Scientist: The target is the bacterial ribosome assembly RNA-binding protein YhbY: MYLIGKPAKYLRGLGHHLSPMAMIGKEGITDNLVAAVDNVLNAHELVKVKLQDGCPYEKKEAAELLAQKTKSAIAQIIGKTFLLYRENKKLKDDKKISVPKK

The starting design is a nanobody: EVQLVESGGGLVQAGGSLGLSCSASGLIFSFLIMGWYRQAPGKQREFVARIIGGIDTRYADTVKGRFTISRDNAKNTVYLQMNSLKPEDTAVYYCSSLTANGLEYWGQGTLVTVSS

A model of the two together, with the target as the first chain:
Amino acid sequence: MYLIGKPAKYLRGLGHHLSPMAMIGKEGITDNLVAAVDNVLNAHELVKVKLQDGCPYEKKEAAELLAQKTKSAIAQIIGKTFLLYRENKKLKDDKKISVPKK
Amino acid sequence: EVQLVESGGGLVQAGGSLGLSCSASGLIFSFLIMGWYRQAPGKQREFVARIIGGIDTRYADTVKGRFTISRDNAKNTVYLQMNSLKPEDTAVYYCSSLTANGLEYWGQGTLVTVSS
Repeated sequence: MYLIGKPAKYLRGLGHHLSPMAMIGKEGITDNLVAAVDNVLNAHELVKVKLQDGCPYEKKEAAELLAQKTKSAIAQIIGKTFLLYRENKKLKDDKKISVPKK
Repeated sequence: EVQLVESGGGLVQAGGSLGLSCSASGLIFSFLIMGWYRQAPGKQREFVARIIGGIDTRYADTVKGRFTISRDNAKNTVYLQMNSLKPEDTAVYYCSSLTANGLEYWGQGTLVTVSS
């Protein structure tokens, strides 16, 4: 799923301050990578992923596949990076991102 | 390894102001969320403020309008500006952060004493 409108704009703004937290290399999207991204989304609701040299996917394909496997939404695809978002309703309010309503 | 070091604590009179800072070092991961917590003697540690990225802020009701959290990502530093201080604000103030995988790191704390 692709985020649009105010939620997407807000998350892109937050992502500007993030370093990549997961990398897709020559082995592609492995179960270990999916698990690592899932852990980041559980802790932070937002993850920046970078495609490294040798990645077998184009950026749009990688983002869509990883979003599907993690049941997350795509907030941005830019350069060799993309942002995934997944709300975690079990997080305490002080850990949750204040995503604007559409 | 992540290290958080608070500074700026001290003695201040009620109604005064004090600025705290917390320098973060270690992993190259930019800390997405950084926060301030405080613990008064005999009480549990309580939430004060947190910032996600550079713009998503949240405050405890007891400090809203008086305290401001901000950060400088270039310096890996988070700040807490405390205005209109009250004796009830007396506590050890702790900086906190989460790594990408959700591990919490805490500083050693800085003491703020507000006298009447």

How does it sit on the target?

Colleague: Every structure and effect on binding here is a computer prediction, not a measurement. Numbering runs sequentially along each chain, without an antibody scheme.

CDR1 lies against target Leu18, Ser19, Met21 and His44. In CDR2, Ile52 and Ile55 cover target Leu14, Asp56 hydrogen-bonds to target Tyr10 and Ser98, and Arg50 and Arg58 reach the target backbone between Asp93 and Lys96. Framework Tyr37 and Phe47 meet target Asp94, while CDR3 contacts target His44 and Lys95.

Scientist: Call the best design so far the template, with each mutant made from it and compared with it. What about valine in place of Ile55 in CDR2?

Colleague: That is computed to be unfavorable. Isoleucine rests against target Leu14, whereas valine, one carbon smaller, only grazes it. The extra hydrophobic reach probably matters, and Ile55 stays.

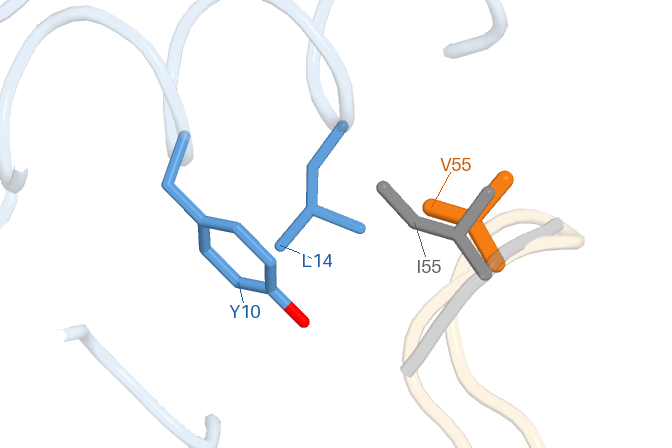
Valine (orange) in place of Ile55 (gray), with target Tyr10 and Leu14 in blue. The close-ups each come from a single predicted structure, whose polar contacts are dashed; the description keeps to bonds found in a majority of the models.

Scientist: And asparagine in place of Arg50, also in CDR2?

Colleague: It is computed to be strongly unfavorable. Arginine lies along target Asp94 and hydrogen-bonds to the backbone of that residue and Lys96. The mutant cannot be placed reliably on the target, plausibly because asparagine is too short to make those bonds.

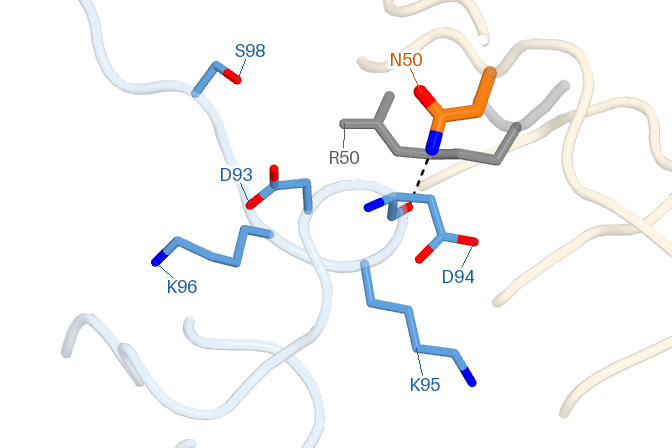
Asparagine in place of Arg50, with target Asp93 through Lys96 and Ser98.

Scientist: What does aspartate in place of Thr99 do in CDR3?

Colleague: This substitution is computed to be favorable and enters the template. Both residues hydrogen-bond to target His44 through their own backbone, so the contacts do not explain the gain.

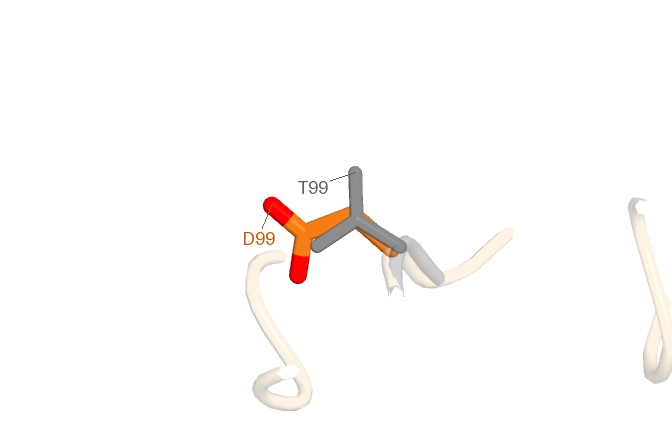
Aspartate in place of Thr99, with no target residue near enough to draw.

Scientist: In CDR1, what about asparagine in place of Ser30 together with valine in place of Leu32?

Colleague: The pair is computed to be unfavorable and is dropped. Ser30 only skims the target in this template, while asparagine bonds to the backbone of target His17. Binder Ile52 also gains contact with target Leu14. However, valine loses leucine's packing against target Leu18 and finds no steady partner. That loss may outweigh the gains, but the two substitutions cannot be judged separately.

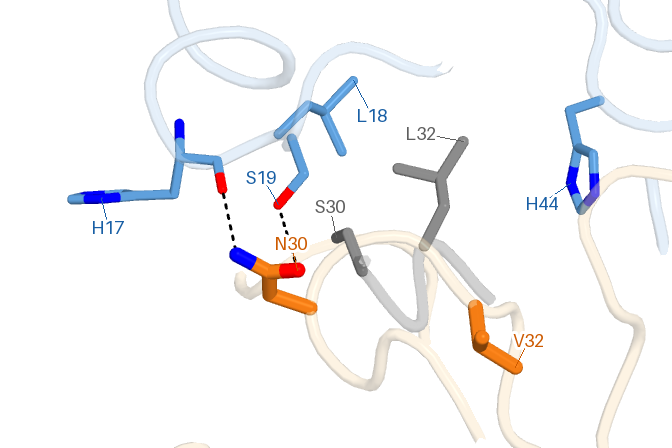
Asparagine in place of Ser30 and valine in place of Leu32, with target His17, Leu18, Ser19 and His44.

Scientist: And in CDR3, aspartate in place of Leu98 with valine in place of Ala100?

Colleague: Together they are computed to be favorable, and both carry forward. Leu98 lies against target His44 and Lys95; aspartate instead forms a salt bridge with that lysine, which loses its hydrogen bond to binder Tyr37. Where alanine only brushes the surface, Val100 packs against target Val40 and bonds through its backbone to target His44. Charge pairing, fuller hydrophobic contact or both could be responsible.

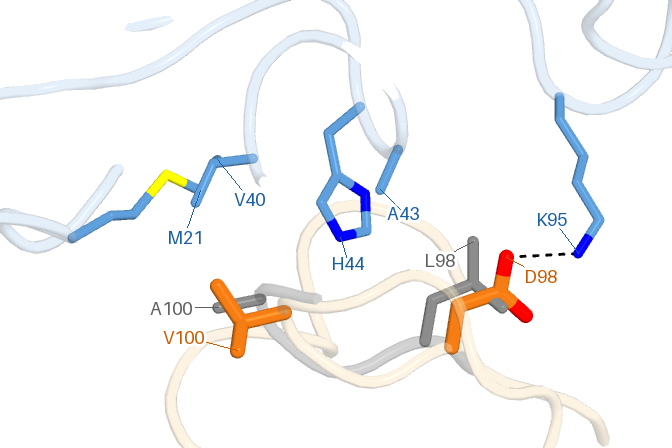
Aspartate in place of Leu98 and valine in place of Ala100, with target Met21, Val40, Ala43, His44 and Lys95.

Scientist: How does phenylalanine in place of Leu32 fare?

Colleague: It is computed to be neutral, so the template stands. Leucine now touches target Leu18, Met21 and His44. The ring keeps Leu18 but exchanges the other two for target Leu46, apparently an even trade.

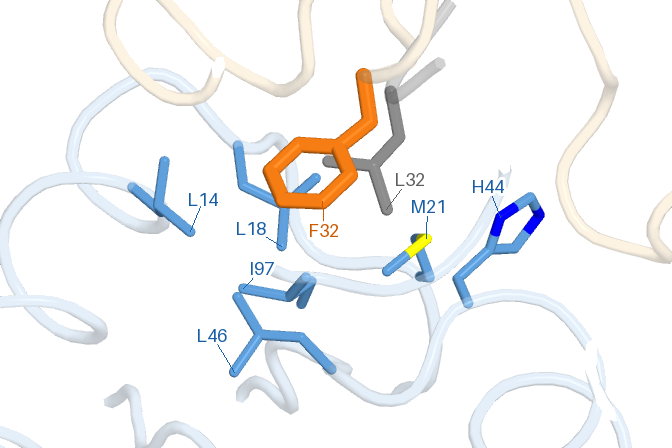
Phenylalanine in place of Leu32, with target Leu18, Met21, His44 and Leu46.

Scientist: What about leucine in place of Phe29 plus arginine in place of Ile33, both in CDR1?

Colleague: The computed effect is neutral, and neither is kept. Position 29 loses only a glancing touch on target Pro20. Arginine preserves isoleucine's packing against target Lys95 but brings two positive charges close together. A new hydrogen bond from binder Arg50 to target Ser98 may offset that repulsion.

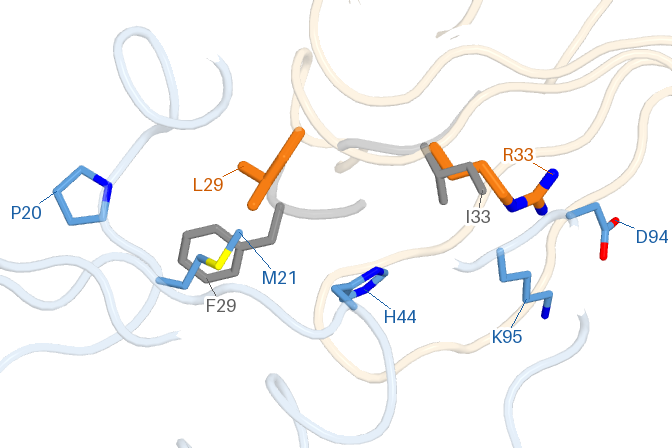
Leucine in place of Phe29 and arginine in place of Ile33, with target Pro20, Met21, His44, Asp94 and Lys95.

Scientist: And arginine in place of Phe29, alone?

Colleague: That too is computed to be neutral, leaving the template unchanged. Phenylalanine hardly reaches target Pro20 and arginine has no lasting contact, which suggests this position contributes little directly.

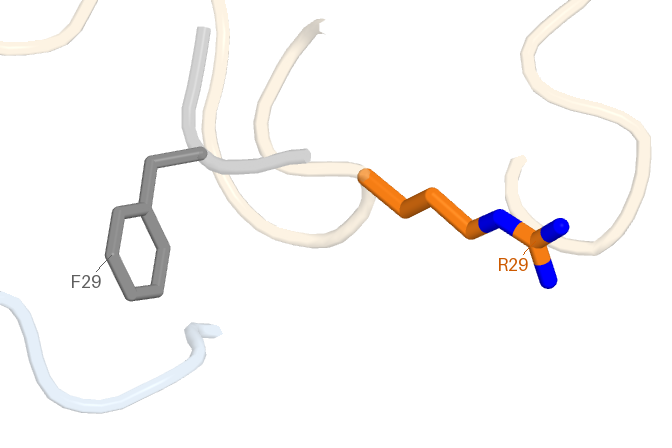
Arginine in place of Phe29, with the old binder laid onto the new pose and no target residue near enough to draw.

Scientist: Back in CDR2, what happens with valine in place of Ile52?

Colleague: The mutant is computed to be strongly unfavorable. Isoleucine spans target Leu14 and Ile97, but valine reaches only Leu14. Binder Asp56 also loses packing and a hydrogen bond with target Ser98. Removing a single carbon seems to loosen the neighboring polar contacts as well.

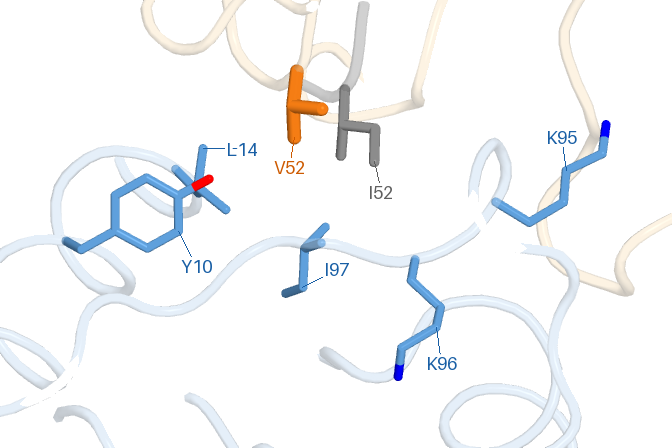
Valine in place of Ile52, with target Tyr10, Leu14 and Lys95 through Ile97.

Scientist: What about proline in place of Leu32 in CDR1, with tyrosine in place of Arg58 in CDR2?

Colleague: This combination is computed to be neutral and is not adopted. Proline retains target Leu18 but gives up Met21 and His44. Tyrosine replaces arginine's hydrogen bonds to target Ser98 and the Asp93 backbone with packing against target Asp93 and Asp94. Meanwhile, binder Arg50 picks up a bond to target Ser98, so gains and losses may cancel.

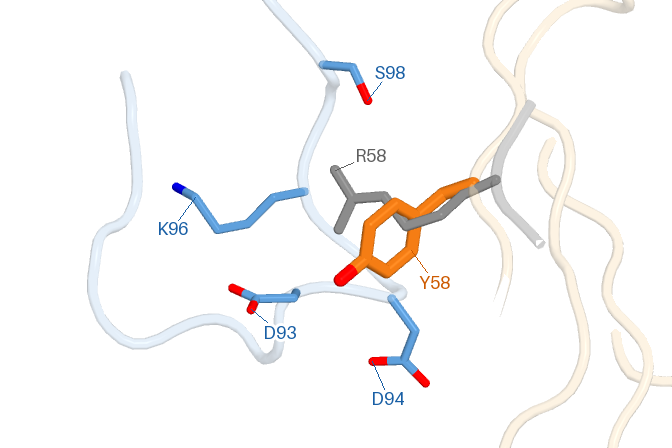
Tyrosine in place of Arg58, with target Asp93, Asp94, Lys96 and Ser98.

Scientist: And lysine in place of Phe29 with valine in place of Leu32?

Colleague: That mutant is computed to be favorable and becomes the template. Lysine gives up the faint touch on target Pro20 and has no stable partner. Valine loses target Leu18 but holds Met21 and His44, and binder Ile33 now also packs against that histidine.

The smaller residue may let the loop settle differently, and lysine may suit an exposed site, but neither is isolated. Valine also appears in the earlier unfavorable pair, so its effect may depend on the surrounding sequence.

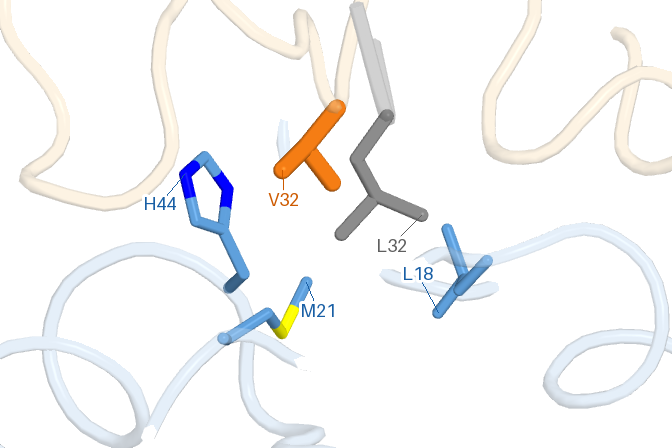
Valine in place of Leu32, with target Leu18, Met21 and His44.

Scientist: What does glutamine in place of Ser30 do in that loop?

Colleague: It is computed to be favorable, and the template takes it up. Serine scarcely meets target Ser19, whereas glutamine lies against it and hydrogen-bonds to its backbone. Binder Val100 also regains packing against target Val40. The longer polar side chain probably spans a gap that serine cannot.

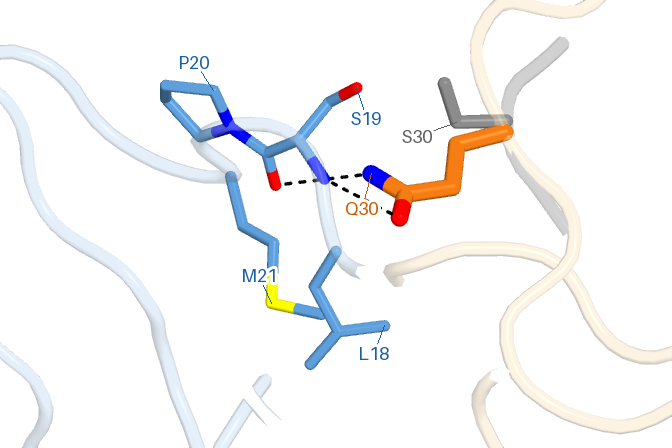
Glutamine in place of Ser30, with target Leu18 through Met21.

Scientist: How about aspartate in place of Ile52?

Colleague: That is computed to be strongly unfavorable. Isoleucine's contacts with target Leu14 and Ile97 give way to a complex with no dependable arrangement. Burying a charge between those hydrophobic side chains is likely costly, since it sheds water without gaining a partner.

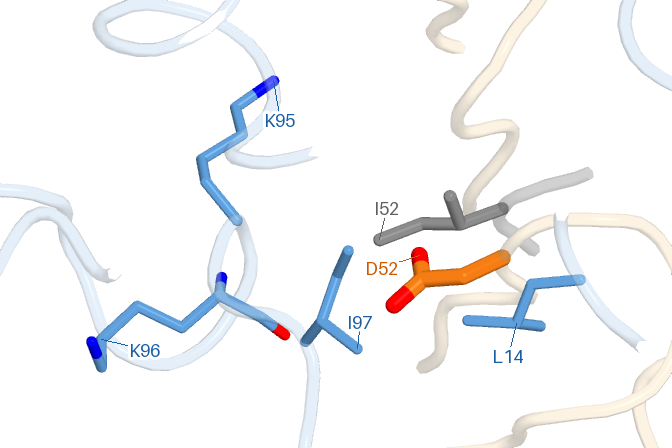
Aspartate in place of Ile52, with target Leu14 and Lys95 through Ile97.

Scientist: And proline in place of Gly102 in CDR3?

Colleague: Proline there is computed to be strongly unfavorable. Glycine lightly touches target Ala43 and His44, while proline makes no consistent contact. Over in CDR2, Ile52 loses target Leu14 and Ile55 loses target His17. Proline restricts the backbone far more than glycine, so it may reshape CDR3 and shift the whole nanobody.

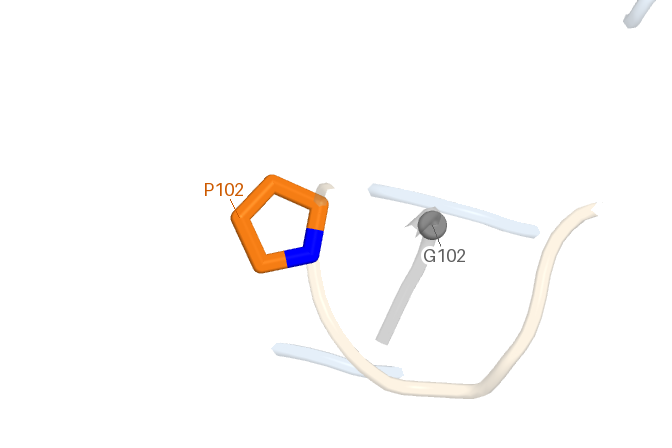
Proline in place of Gly102, with the old binder laid onto the new pose and no target residue near enough to draw.

Scientist: What about phenylalanine in place of Asp56 in CDR2, together with valine in place of Gly102?

Colleague: The two together are computed to be strongly unfavorable, with no trustworthy placement on the target. Asp56 hydrogen-bonds to target Tyr10 and Ser98 and nestles against both and Ile97. Phenylalanine's side chain cannot supply those bonds, and valine may strain or crowd the loop where glycine skirts target Ala43 and His44. Either could account for the result.

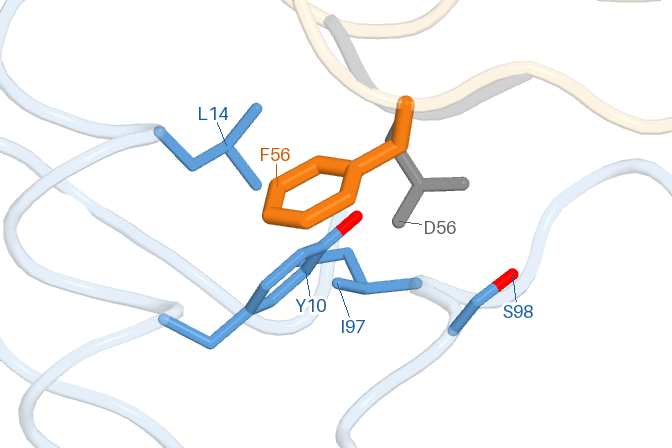
Phenylalanine in place of Asp56, with the mutant laid onto the earlier pose beside target Tyr10, Leu14, Ile97 and Ser98.

Scientist: How does lysine in place of Arg58 compare?

Colleague: It is computed to be neutral, so arginine stays. A hydrogen bond to the backbone of target Asp93 becomes a salt bridge with the same residue, while binder Ile55 loses contact with target His17. Position 58 seems to allow several ways of meeting this acidic patch.

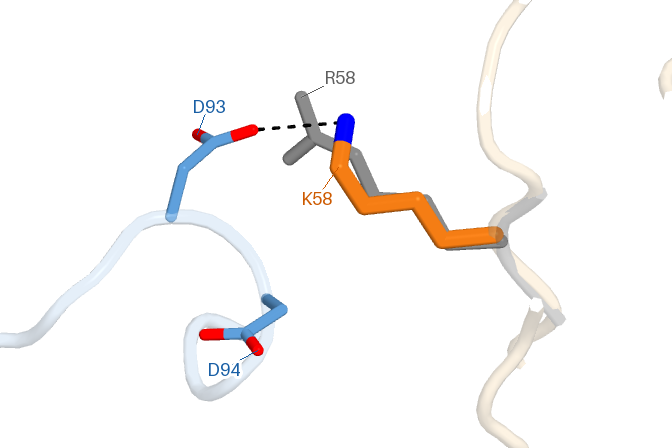
Lysine in place of Arg58, with target Asp93 and Asp94.

Scientist: And glutamate in place of Ile52?

Colleague: This substitution is computed to be strongly unfavorable. Glutamate still reaches target Ile97 but loses Leu14, and binder Ile55 shifts from target His17 to Gly13. Taken with valine and aspartate, it suggests that the site needs both isoleucine's bulk and its nonpolar character.

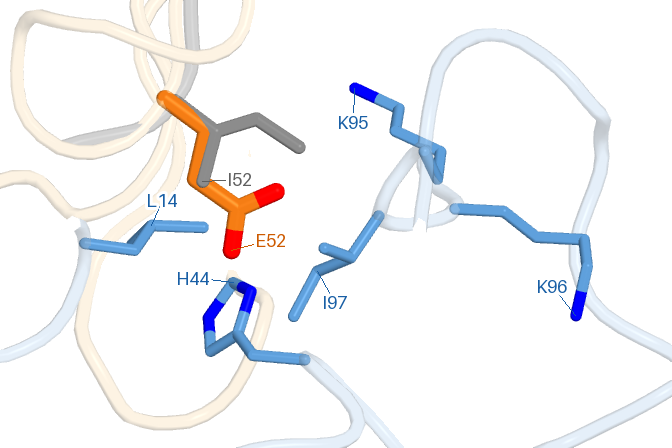
Glutamate in place of Ile52, with target Leu14, His44 and Lys95 through Ile97.

Scientist: Which design comes out best overall?

Colleague: The one with lysine in place of Phe29, glutamine in place of Ser30, valine in place of Leu32, aspartate in place of both Leu98 and Thr99, and valine in place of Ala100. It is computed to be far more favorable than the start, and its interface is predicted with confidence.

Its sequence is: EVQLVESGGGLVQAGGSLGLSCSASGLIKQFVIMGWYRQAPGKQREFVARIIGGIDTRYADTVKGRFTISRDNAKNTVYLQMNSLKPEDTAVYYCSSDDVNGLEYWGQGTLVTVSS

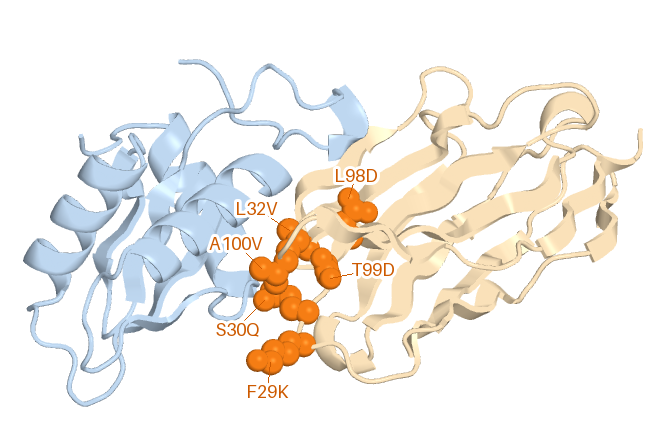
The whole final complex, with the target pale blue, the binder pale orange and side chains that differ from the start as orange spheres.

Scientist: So what does this target want from a binder?

Colleague: The predictions favor preserving the core of CDR2. That means isoleucine at 52 to span target Leu14 and Ile97, and another at 55 to cover target Leu14 and His17. Beside them, the long Arg50 bonds to the target backbone, and Asp56 bonds to target Tyr10 and Ser98, although its contribution is never isolated.

Around that core, they favor acidic side chains facing target Lys95, supplied by binder Asp98 and the unchanged Glu104, and a long polar residue at 30 to reach target Ser19. Compact hydrophobic residues at 32, 33 and 100 cover the patch of target Met21, Val40 and His44. Support for Lys29, Val32, Asp98 and Val100 comes only from paired substitutions, and Asp99 is favored without an evident reason. Binder positions 29 and 58 appear tolerant.

The predictions argue against shortening binder Arg50, Ile52 or Ile55, putting a negative charge at 52, or stiffening CDR3 with proline at 102.